# Mutating a nanobody against AGR216Wp

The target is AGR216Wp from Eremothecium.

Target sequence: MGESARKTVRRLPTVKTADGRATHVLYVKSGMPYVSGIKRVARWLEALDSRRSGGERHVTLLGLGRAAERTLSVACHFQGARRVEVRTLSTEVLDELAAADAEDEPCELRARRVSGVEVRIYAL

Starting nanobody, numbered sequentially along the chain: QVQLVETGGGLVQPGGSLRLSCTASGFTFSSYFATWYRQAPGKQRELVAVILSDGNNFNYTDSVRGRFTISRDNTKNMVYLQMNSLKPEDTAVYYCNVNGGESWGQGTQVTVSS

Predicted starting complex, target first:
Amino acid sequence: MGESARKTVRRLPTVKTADGRATHVLYVKSGMPYVSGIKRVARWLEALDSRRSGGERHVTLLGLGRAAERTLSVACHFQGARRVEVRTLSTEVLDELAAADAEDEPCELRARRVSGVEVRIYAL
Amino acid sequence: QVQLVETGGGLVQPGGSLRLSCTASGFTFSSYFATWYRQAPGKQRELVAVILSDGNNFNYTDSVRGRFTISRDNTKNMVYLQMNSLKPEDTAVYYCNVNGGESWGQGTQVTVSS
């Protein structure tokens, strides 16, 4: 038994969007204040609304794990006034597991799958 | 206090169908997104399907696309998951989630076995 291995789990980066060219991307954190998210997305959309010519016409939000719910909440705020698309995603992340002392050998890497969502919110 | 109740689970043969239902007491669903998650023994809970508050935006994880359908009836304060062509790997406890993750129900067991 002996709790000889207390491991620190660290999530290594990075979720790619389904569209690799996306430029207005918000990576939602579970702790992001709801109103802050709304304001940031609204600012981007307002700028896009002002530009009716070609190019990207949407904002992308990405939320993994616990951040998925905050991401969906923001999507619901915009759905009445704008076109909104939601997609589920599942991605592999690498966790870096470290031994719980100062003289131990190198960290262990472990893969796991994490559920999340990708939301697109379109300019008018 | 918010309480979510999932129903409709059971034992079914491969290829069978089940319809799960989710209701809440203590608040109205119509302002909130809903999700279905599932958790098999020894695995992490995974997102299966999502539907936004107006019922017009929905999607699924790849492993269930084409077999499962999420829907909602805001007048009845209900969210549903129709599961067709069930497979043994769909065996799990299914949970609905509404309003940002803090409102989890007891879940409903789905068992697909020959």

Every structure and outcome here comes from computational prediction, with nothing measured in a lab.

## Ser53Glu/Asp54Gly/Phe58Tyr

This CDR2 candidate strongly underperforms the starting design, our first reference, in silico. In the reference, Ser53 and the backbone of Asp54 hydrogen-bond to target Gln79, while Phe58 grazes target Val86. The candidate cannot be placed reliably. Disturbing the hold on Gln79 is a plausible cause, but the three mutations cannot be separated.

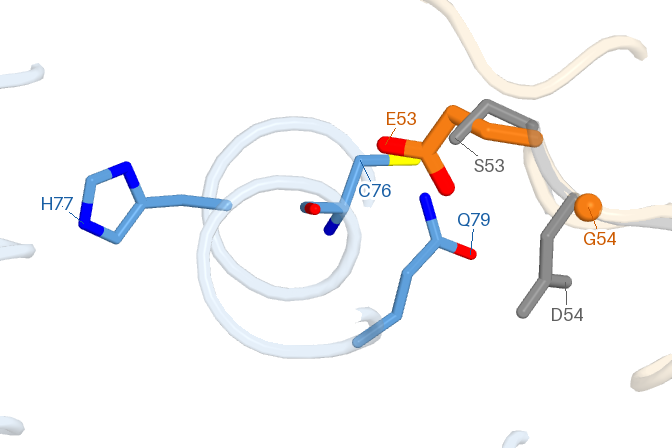
Ser53Glu/Asp54Gly laid onto the reference pose near target Cys76, His77 and Gln79, with old side chains gray, new ones orange and target residues blue. Each close-up shows one of several predicted models, with close polar atoms joined by dashes; the text goes by what most predictions agree on, which may be fewer bonds.

## Phe58Thr

Phe58Thr is computed to be highly unfavorable. Threonine brushes target Val86 just as phenylalanine does, and binder Leu52 even gains packing there, so the contacts do not explain the loss. The ring may instead help hold CDR2 in shape.

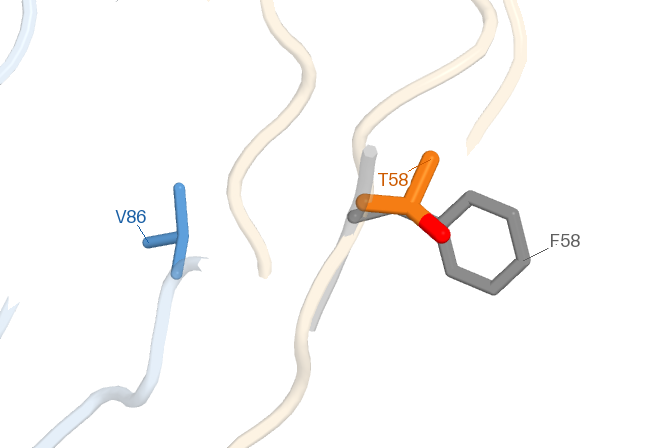
Phe58Thr beside target Val86.

## Asp54Leu

Asp54Leu is predicted to improve binding and becomes the reference. Leucine keeps both the backbone hydrogen bond and the packing with target Gln79. Elsewhere on the binder, Asn57 gains packing on target Val84 and Phe33 loses it on target Cys76. Since a backbone bond needs no carboxylate, I suspect the benefit comes from removing a charge that is costly to shield from water.

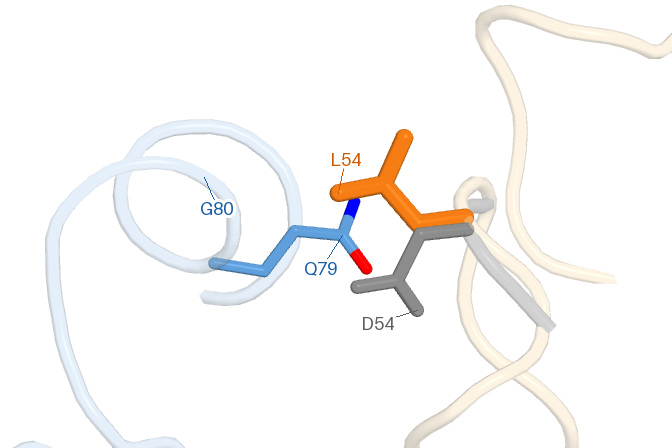
Asp54Leu with target Gln79 and Gly80.

## Phe33Asn/Leu52Pro/Asn56Asp

This combination is predicted to impair binding severely. In the reference, Phe33 lies across Glu69, Leu72 and Ser73 of the target helix, Leu52 rests on its Cys76, and Asn56 just reaches its Gln79. No dependable pose emerges for the candidate. Losing a ring and a leucine probably strips hydrophobic cover from the helix, though no mutation is isolated.

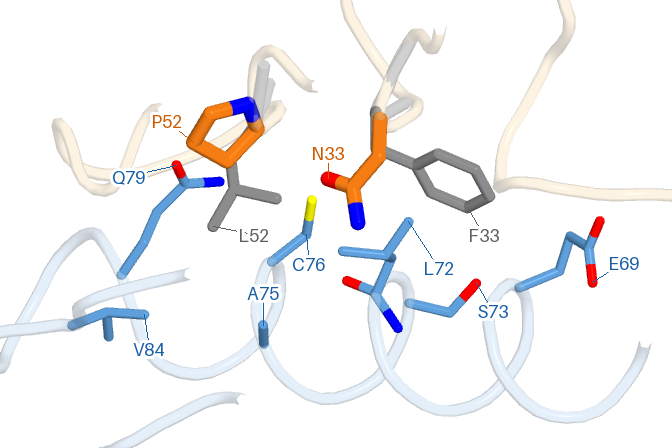
Phe33Asn/Leu52Pro laid onto the reference pose, with target residues including Glu69, Leu72, Ser73 and Cys76.

## Val50Thr/Asn56Gly/Gly100Glu

In silico, this candidate underperforms by a wide margin. Its placement is uncertain, so we can only reason from the reference. Val50 sits against target Leu72 and Val86, a greasy spot for a hydroxyl, and Gly100 lies close to target Glu69, which could repel a glutamate. Asn56 makes only slight contact with target Gln79, although glycine there could loosen the loop.

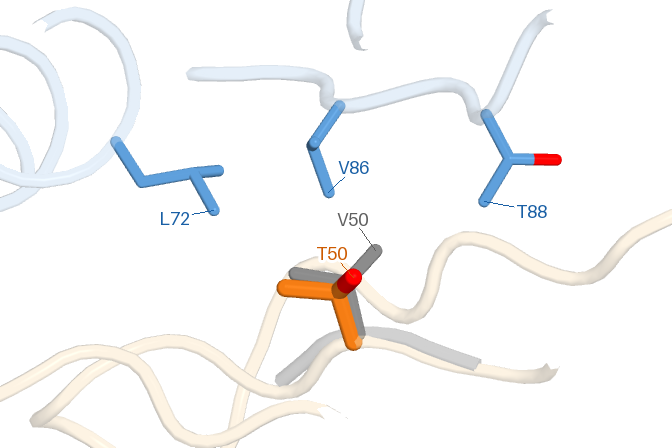
Val50Thr laid onto the reference pose near target Leu72, Val86 and Thr88.

## Leu52His/Asn57His/Gly100Asn

These mutations together are computed to be very unfavorable. No trustworthy complex is obtained. Histidines replace both the leucine on target Cys76 and the asparagine that hydrogen-bonds to the backbone of target Val84, while position 100 gains a side chain near target Glu69. The polar rings may fit poorly, but the blame cannot be divided.

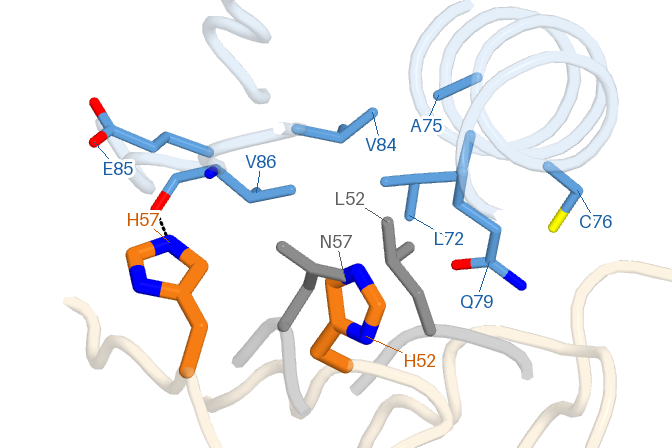
Leu52His/Asn57His with target residues including Cys76, Gln79 and Val84.

## Leu54Lys

A large impairment of binding is predicted for Leu54Lys. Leucine's packing and backbone bond with target Gln79 disappear, and lysine finds no lasting partner. Binder Asn57 and Asn59 also lose packing on target Val84 and Val86. Together with Asp54Leu, this suggests that the site prefers an uncharged residue.

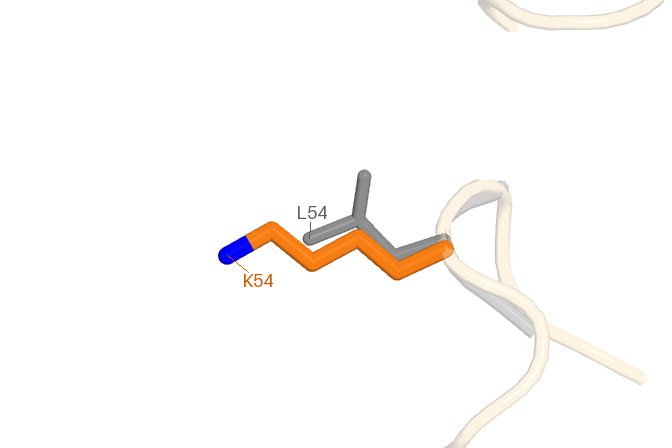
Leu54Lys with the old binder laid onto the new pose, and no target residue close enough to draw.

## Leu54Met

Leu54Met performs about level with the reference in silico, so leucine stays. Methionine, also uncharged, preserves the backbone bond and packing with target Gln79. Binder Asn57 loses its packing on target Val84 at no evident cost, which suggests that this contact matters little.

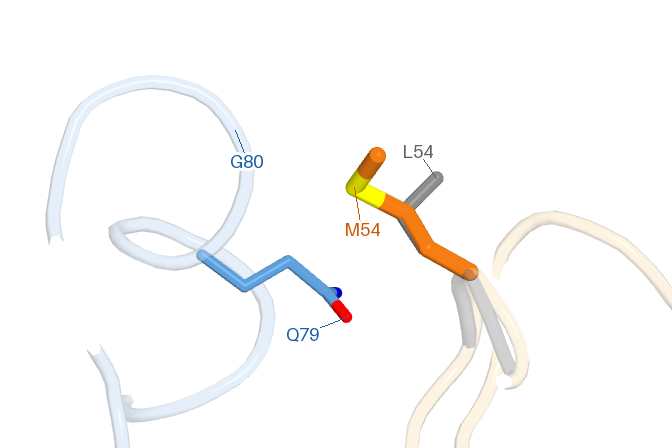
Leu54Met with target Gln79 and Gly80.

## Tyr32Phe/Phe33Ile/Ser53Pro

This candidate is computed to be strongly unfavorable. Its pose is too uncertain to read. Tyr32 only skims target Cys76 in the reference, so the likelier problems are isoleucine covering less of the target helix than Phe33, and proline lacking the hydrogen-bond donors that Ser53 can offer target Gln79. Neither is tested alone.

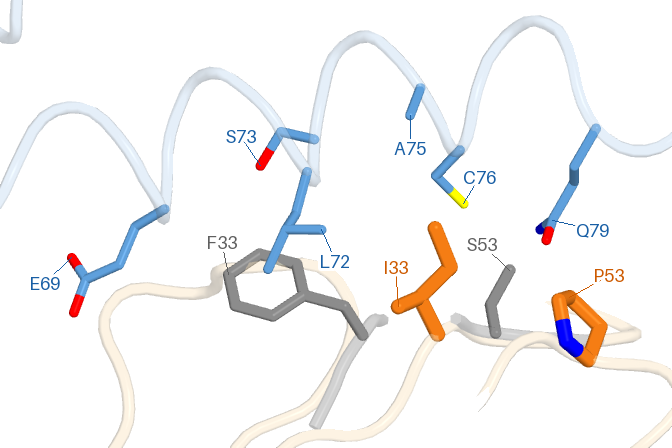
Phe33Ile/Ser53Pro with target residues including Glu69, Leu72, Ser73 and Gln79.

## Val50Ile/Leu52Ile/Ser53Asp

The prediction for this trio is impaired binding, though not drastically so. Ile50 keeps target Leu72 and trades Val86 for Thr88 and Val117, while Ile52 spreads from target Cys76 onto Leu72, Gln79 and Val86. Binder Gln44 also picks up target Arg112.

However, Asp53 loses serine's hydrogen bond to target Gln79, and binder Leu54 lets go of that residue too. The broader packing apparently cannot make up for the weakened hold on Gln79.

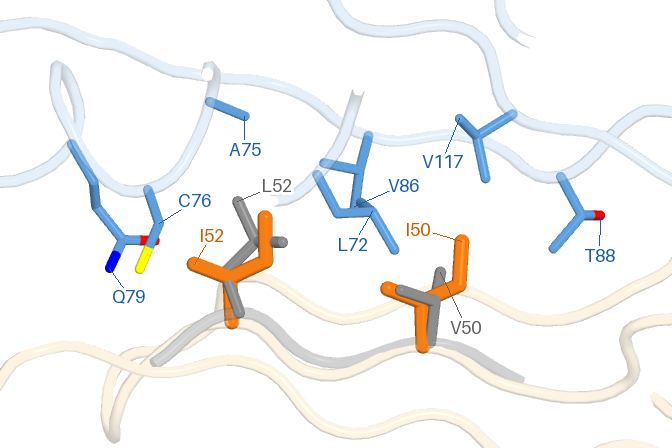
Val50Ile/Leu52Ile with target residues including Leu72, Cys76, Val86, Thr88 and Val117.

## Asn57Met

Asn57Met falls far short of the reference in silico. Asparagine hydrogen-bonds to the backbone of Val84 on a target strand, which methionine's side chain cannot reproduce, and the candidate has no reliable pose. As this is a single mutation, it points to that polar contact as important.

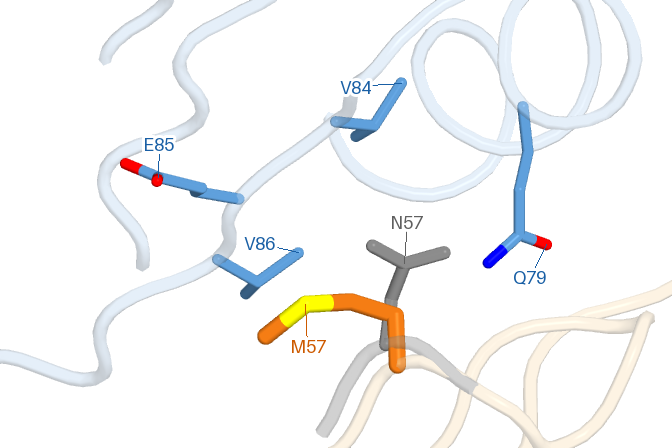
Asn57Met with target Gln79, Val84, Glu85 and Val86.

## Thr35Ser

Thr35Ser is predicted to impair binding substantially. Threonine lightly touches target Leu72, serine makes no persistent contact, and binder Asn57 loses packing on target Val84. These small changes hardly account for the effect. The missing methyl may support neighboring binder side chains.

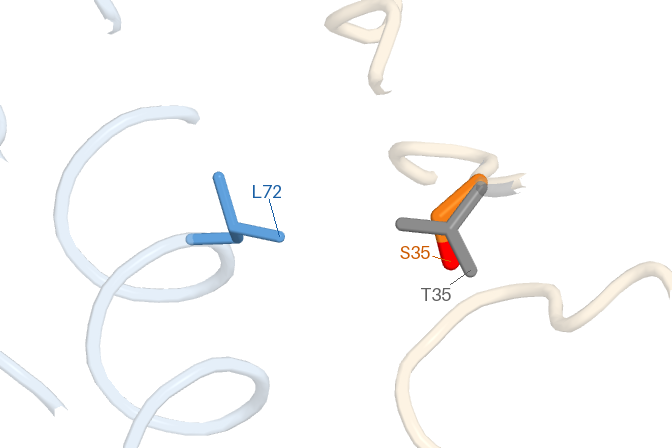
Thr35Ser beside target Leu72.

## Leu54Asn/Gly100Pro/Glu102Asp

This candidate outperforms the reference in silico and replaces it. Asn54 retains the backbone bond and packing with target Gln79 and adds a side-chain hydrogen bond, as a neutral amide can. In CDR3, Pro100 brushes target Glu69 and Ser73, while position 102 makes no stable contact before or after.

Binder Asn97 gains a hydrogen bond to target Glu69, perhaps because proline stiffens the loop, and binder Asn57 loses packing on target Val84. The credit belongs to the set, since none of these mutations is tested alone.

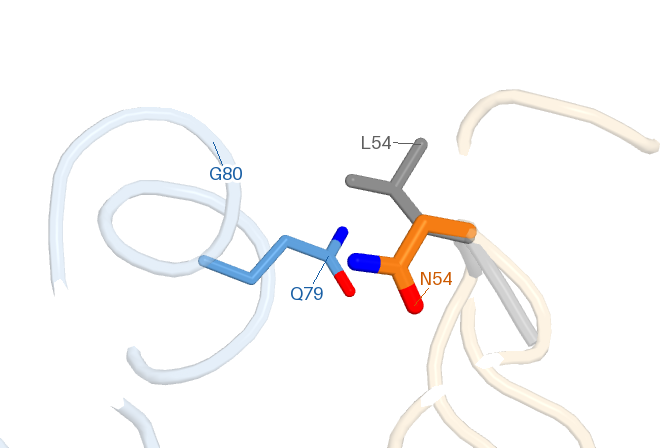
Leu54Asn with target Gln79 and Gly80.

## Phe58Leu

The computed effect of Phe58Leu is highly unfavorable. Leucine packs on target Glu85 and Val86, more contact than phenylalanine makes, but the nanobody shifts. Its Phe33 slides from target Glu69 toward Ala75, Cys76 and Gln79, and its Leu52 loses Ala75 and Cys76. As with threonine, I infer that Phe58 matters more for positioning CDR2 than for touching the target.

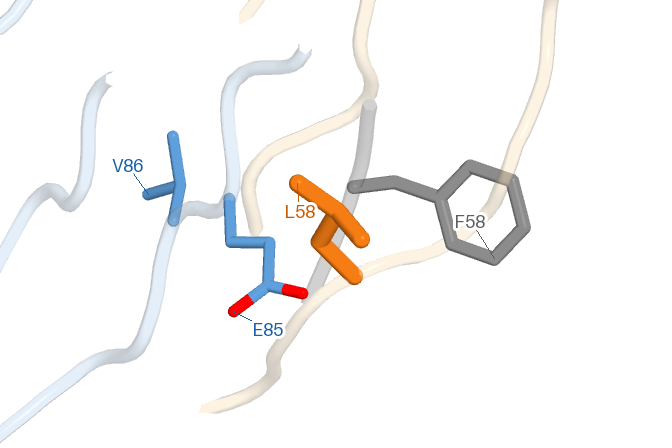
Phe58Leu with target Glu85 and Val86.

## Asn56Ser/Asn57Met/Gly101Asn

Here the candidate underperforms badly in silico. The pose moves, and Met57 merely grazes target Gln79 instead of bonding to the Val84 backbone. Asn101 loses glycine's backbone bond to target Glu69, and the bond from binder Asn97 goes too. Position 56 has no steady partner either way. Asn57Met, already damaging alone, may be enough to explain the result.

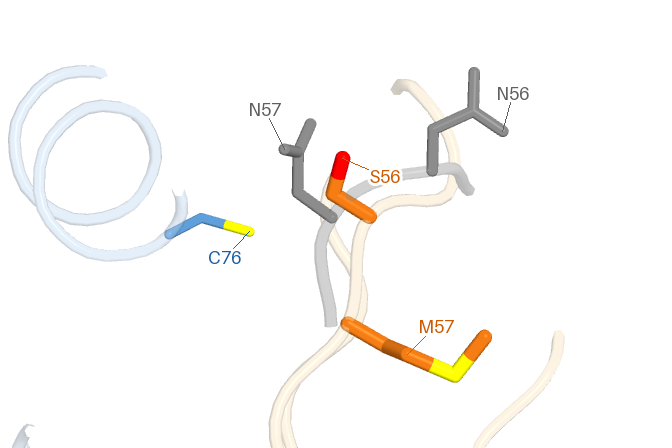
Asn56Ser/Asn57Met with the old binder laid onto the new pose, near target Cys76.

## Tyr32Thr/Asn97Asp/Gly101Asp

Binding is predicted to be greatly impaired by this set. In a shifted pose, positions 97 and 101 both lose their hydrogen bonds to target Glu69, and Asp101 only skims target Arg113. Thr32 gives up tyrosine's faint contact with target Cys76. Repulsion between the new carboxylates and Glu69 is a reasonable, if unisolated, explanation.

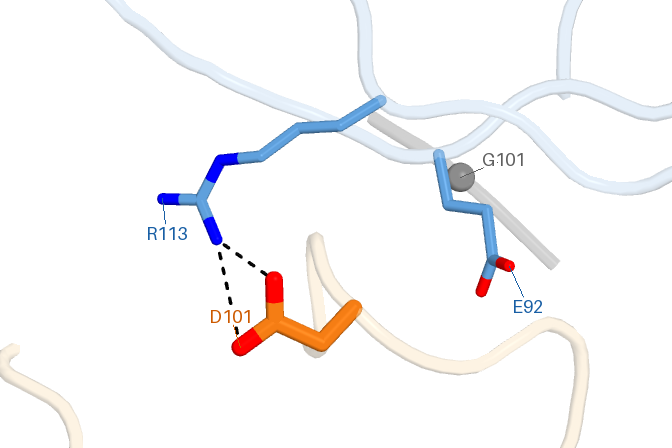
Gly101Asp with the old binder laid onto the new pose, near target Glu92 and Arg113.

## What this target wants from a binder

The best design carries Asp54Asn/Gly100Pro/Glu102Asp relative to the start. It outperforms the starting nanobody in silico, and its interface is predicted with confidence.

Final sequence: QVQLVETGGGLVQPGGSLRLSCTASGFTFSSYFATWYRQAPGKQRELVAVILSNGNNFNYTDSVRGRFTISRDNTKNMVYLQMNSLKPEDTAVYYCNVNPGDSWGQGTQVTVSS

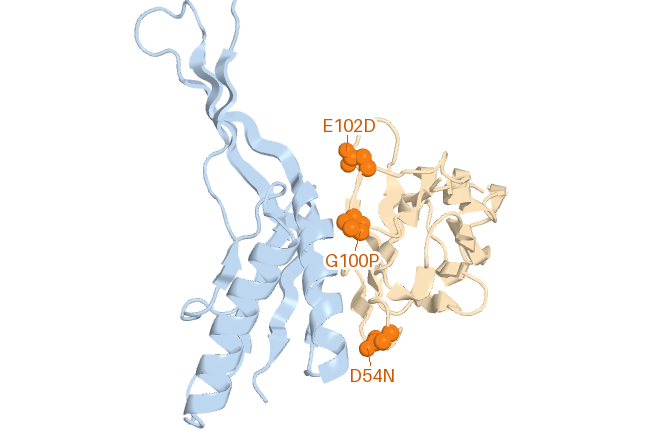
The final complex, with the target pale blue, the binder pale orange and side chains that differ from the start as orange spheres.

The predictions favor hydrophobic cover on the target helix, supplied by binder Phe33 over Glu69, Leu72 and Ser73, Val50 between Leu72 and strand residue Val86, and Leu52 on Ala75 and Cys76. These binder positions are only mutated in combinations, so their individual requirements remain tentative.

Around that patch, the predictions favor neutral hydrogen-bonding partners. Target Gln79 pairs with binder Ser53 and an uncharged residue at 54, with asparagine in the best design and leucine or methionine also serving. Target Glu69 pairs with binder Asn97 and the Gly101 backbone. Along the target strands, binder Asn57 and Asn59 bond to the backbones of Val84 and Val86, while the backbones of framework Leu47, Tyr60 and Thr61, never mutated here, engage target Ser115 and Thr88.

The computed results argue against charge at binder position 54, against replacing Asn57 and, less directly, against acidic residues facing target Glu69. They also favor keeping binder Phe58 and Thr35, which scarcely touch the target yet are costly to change.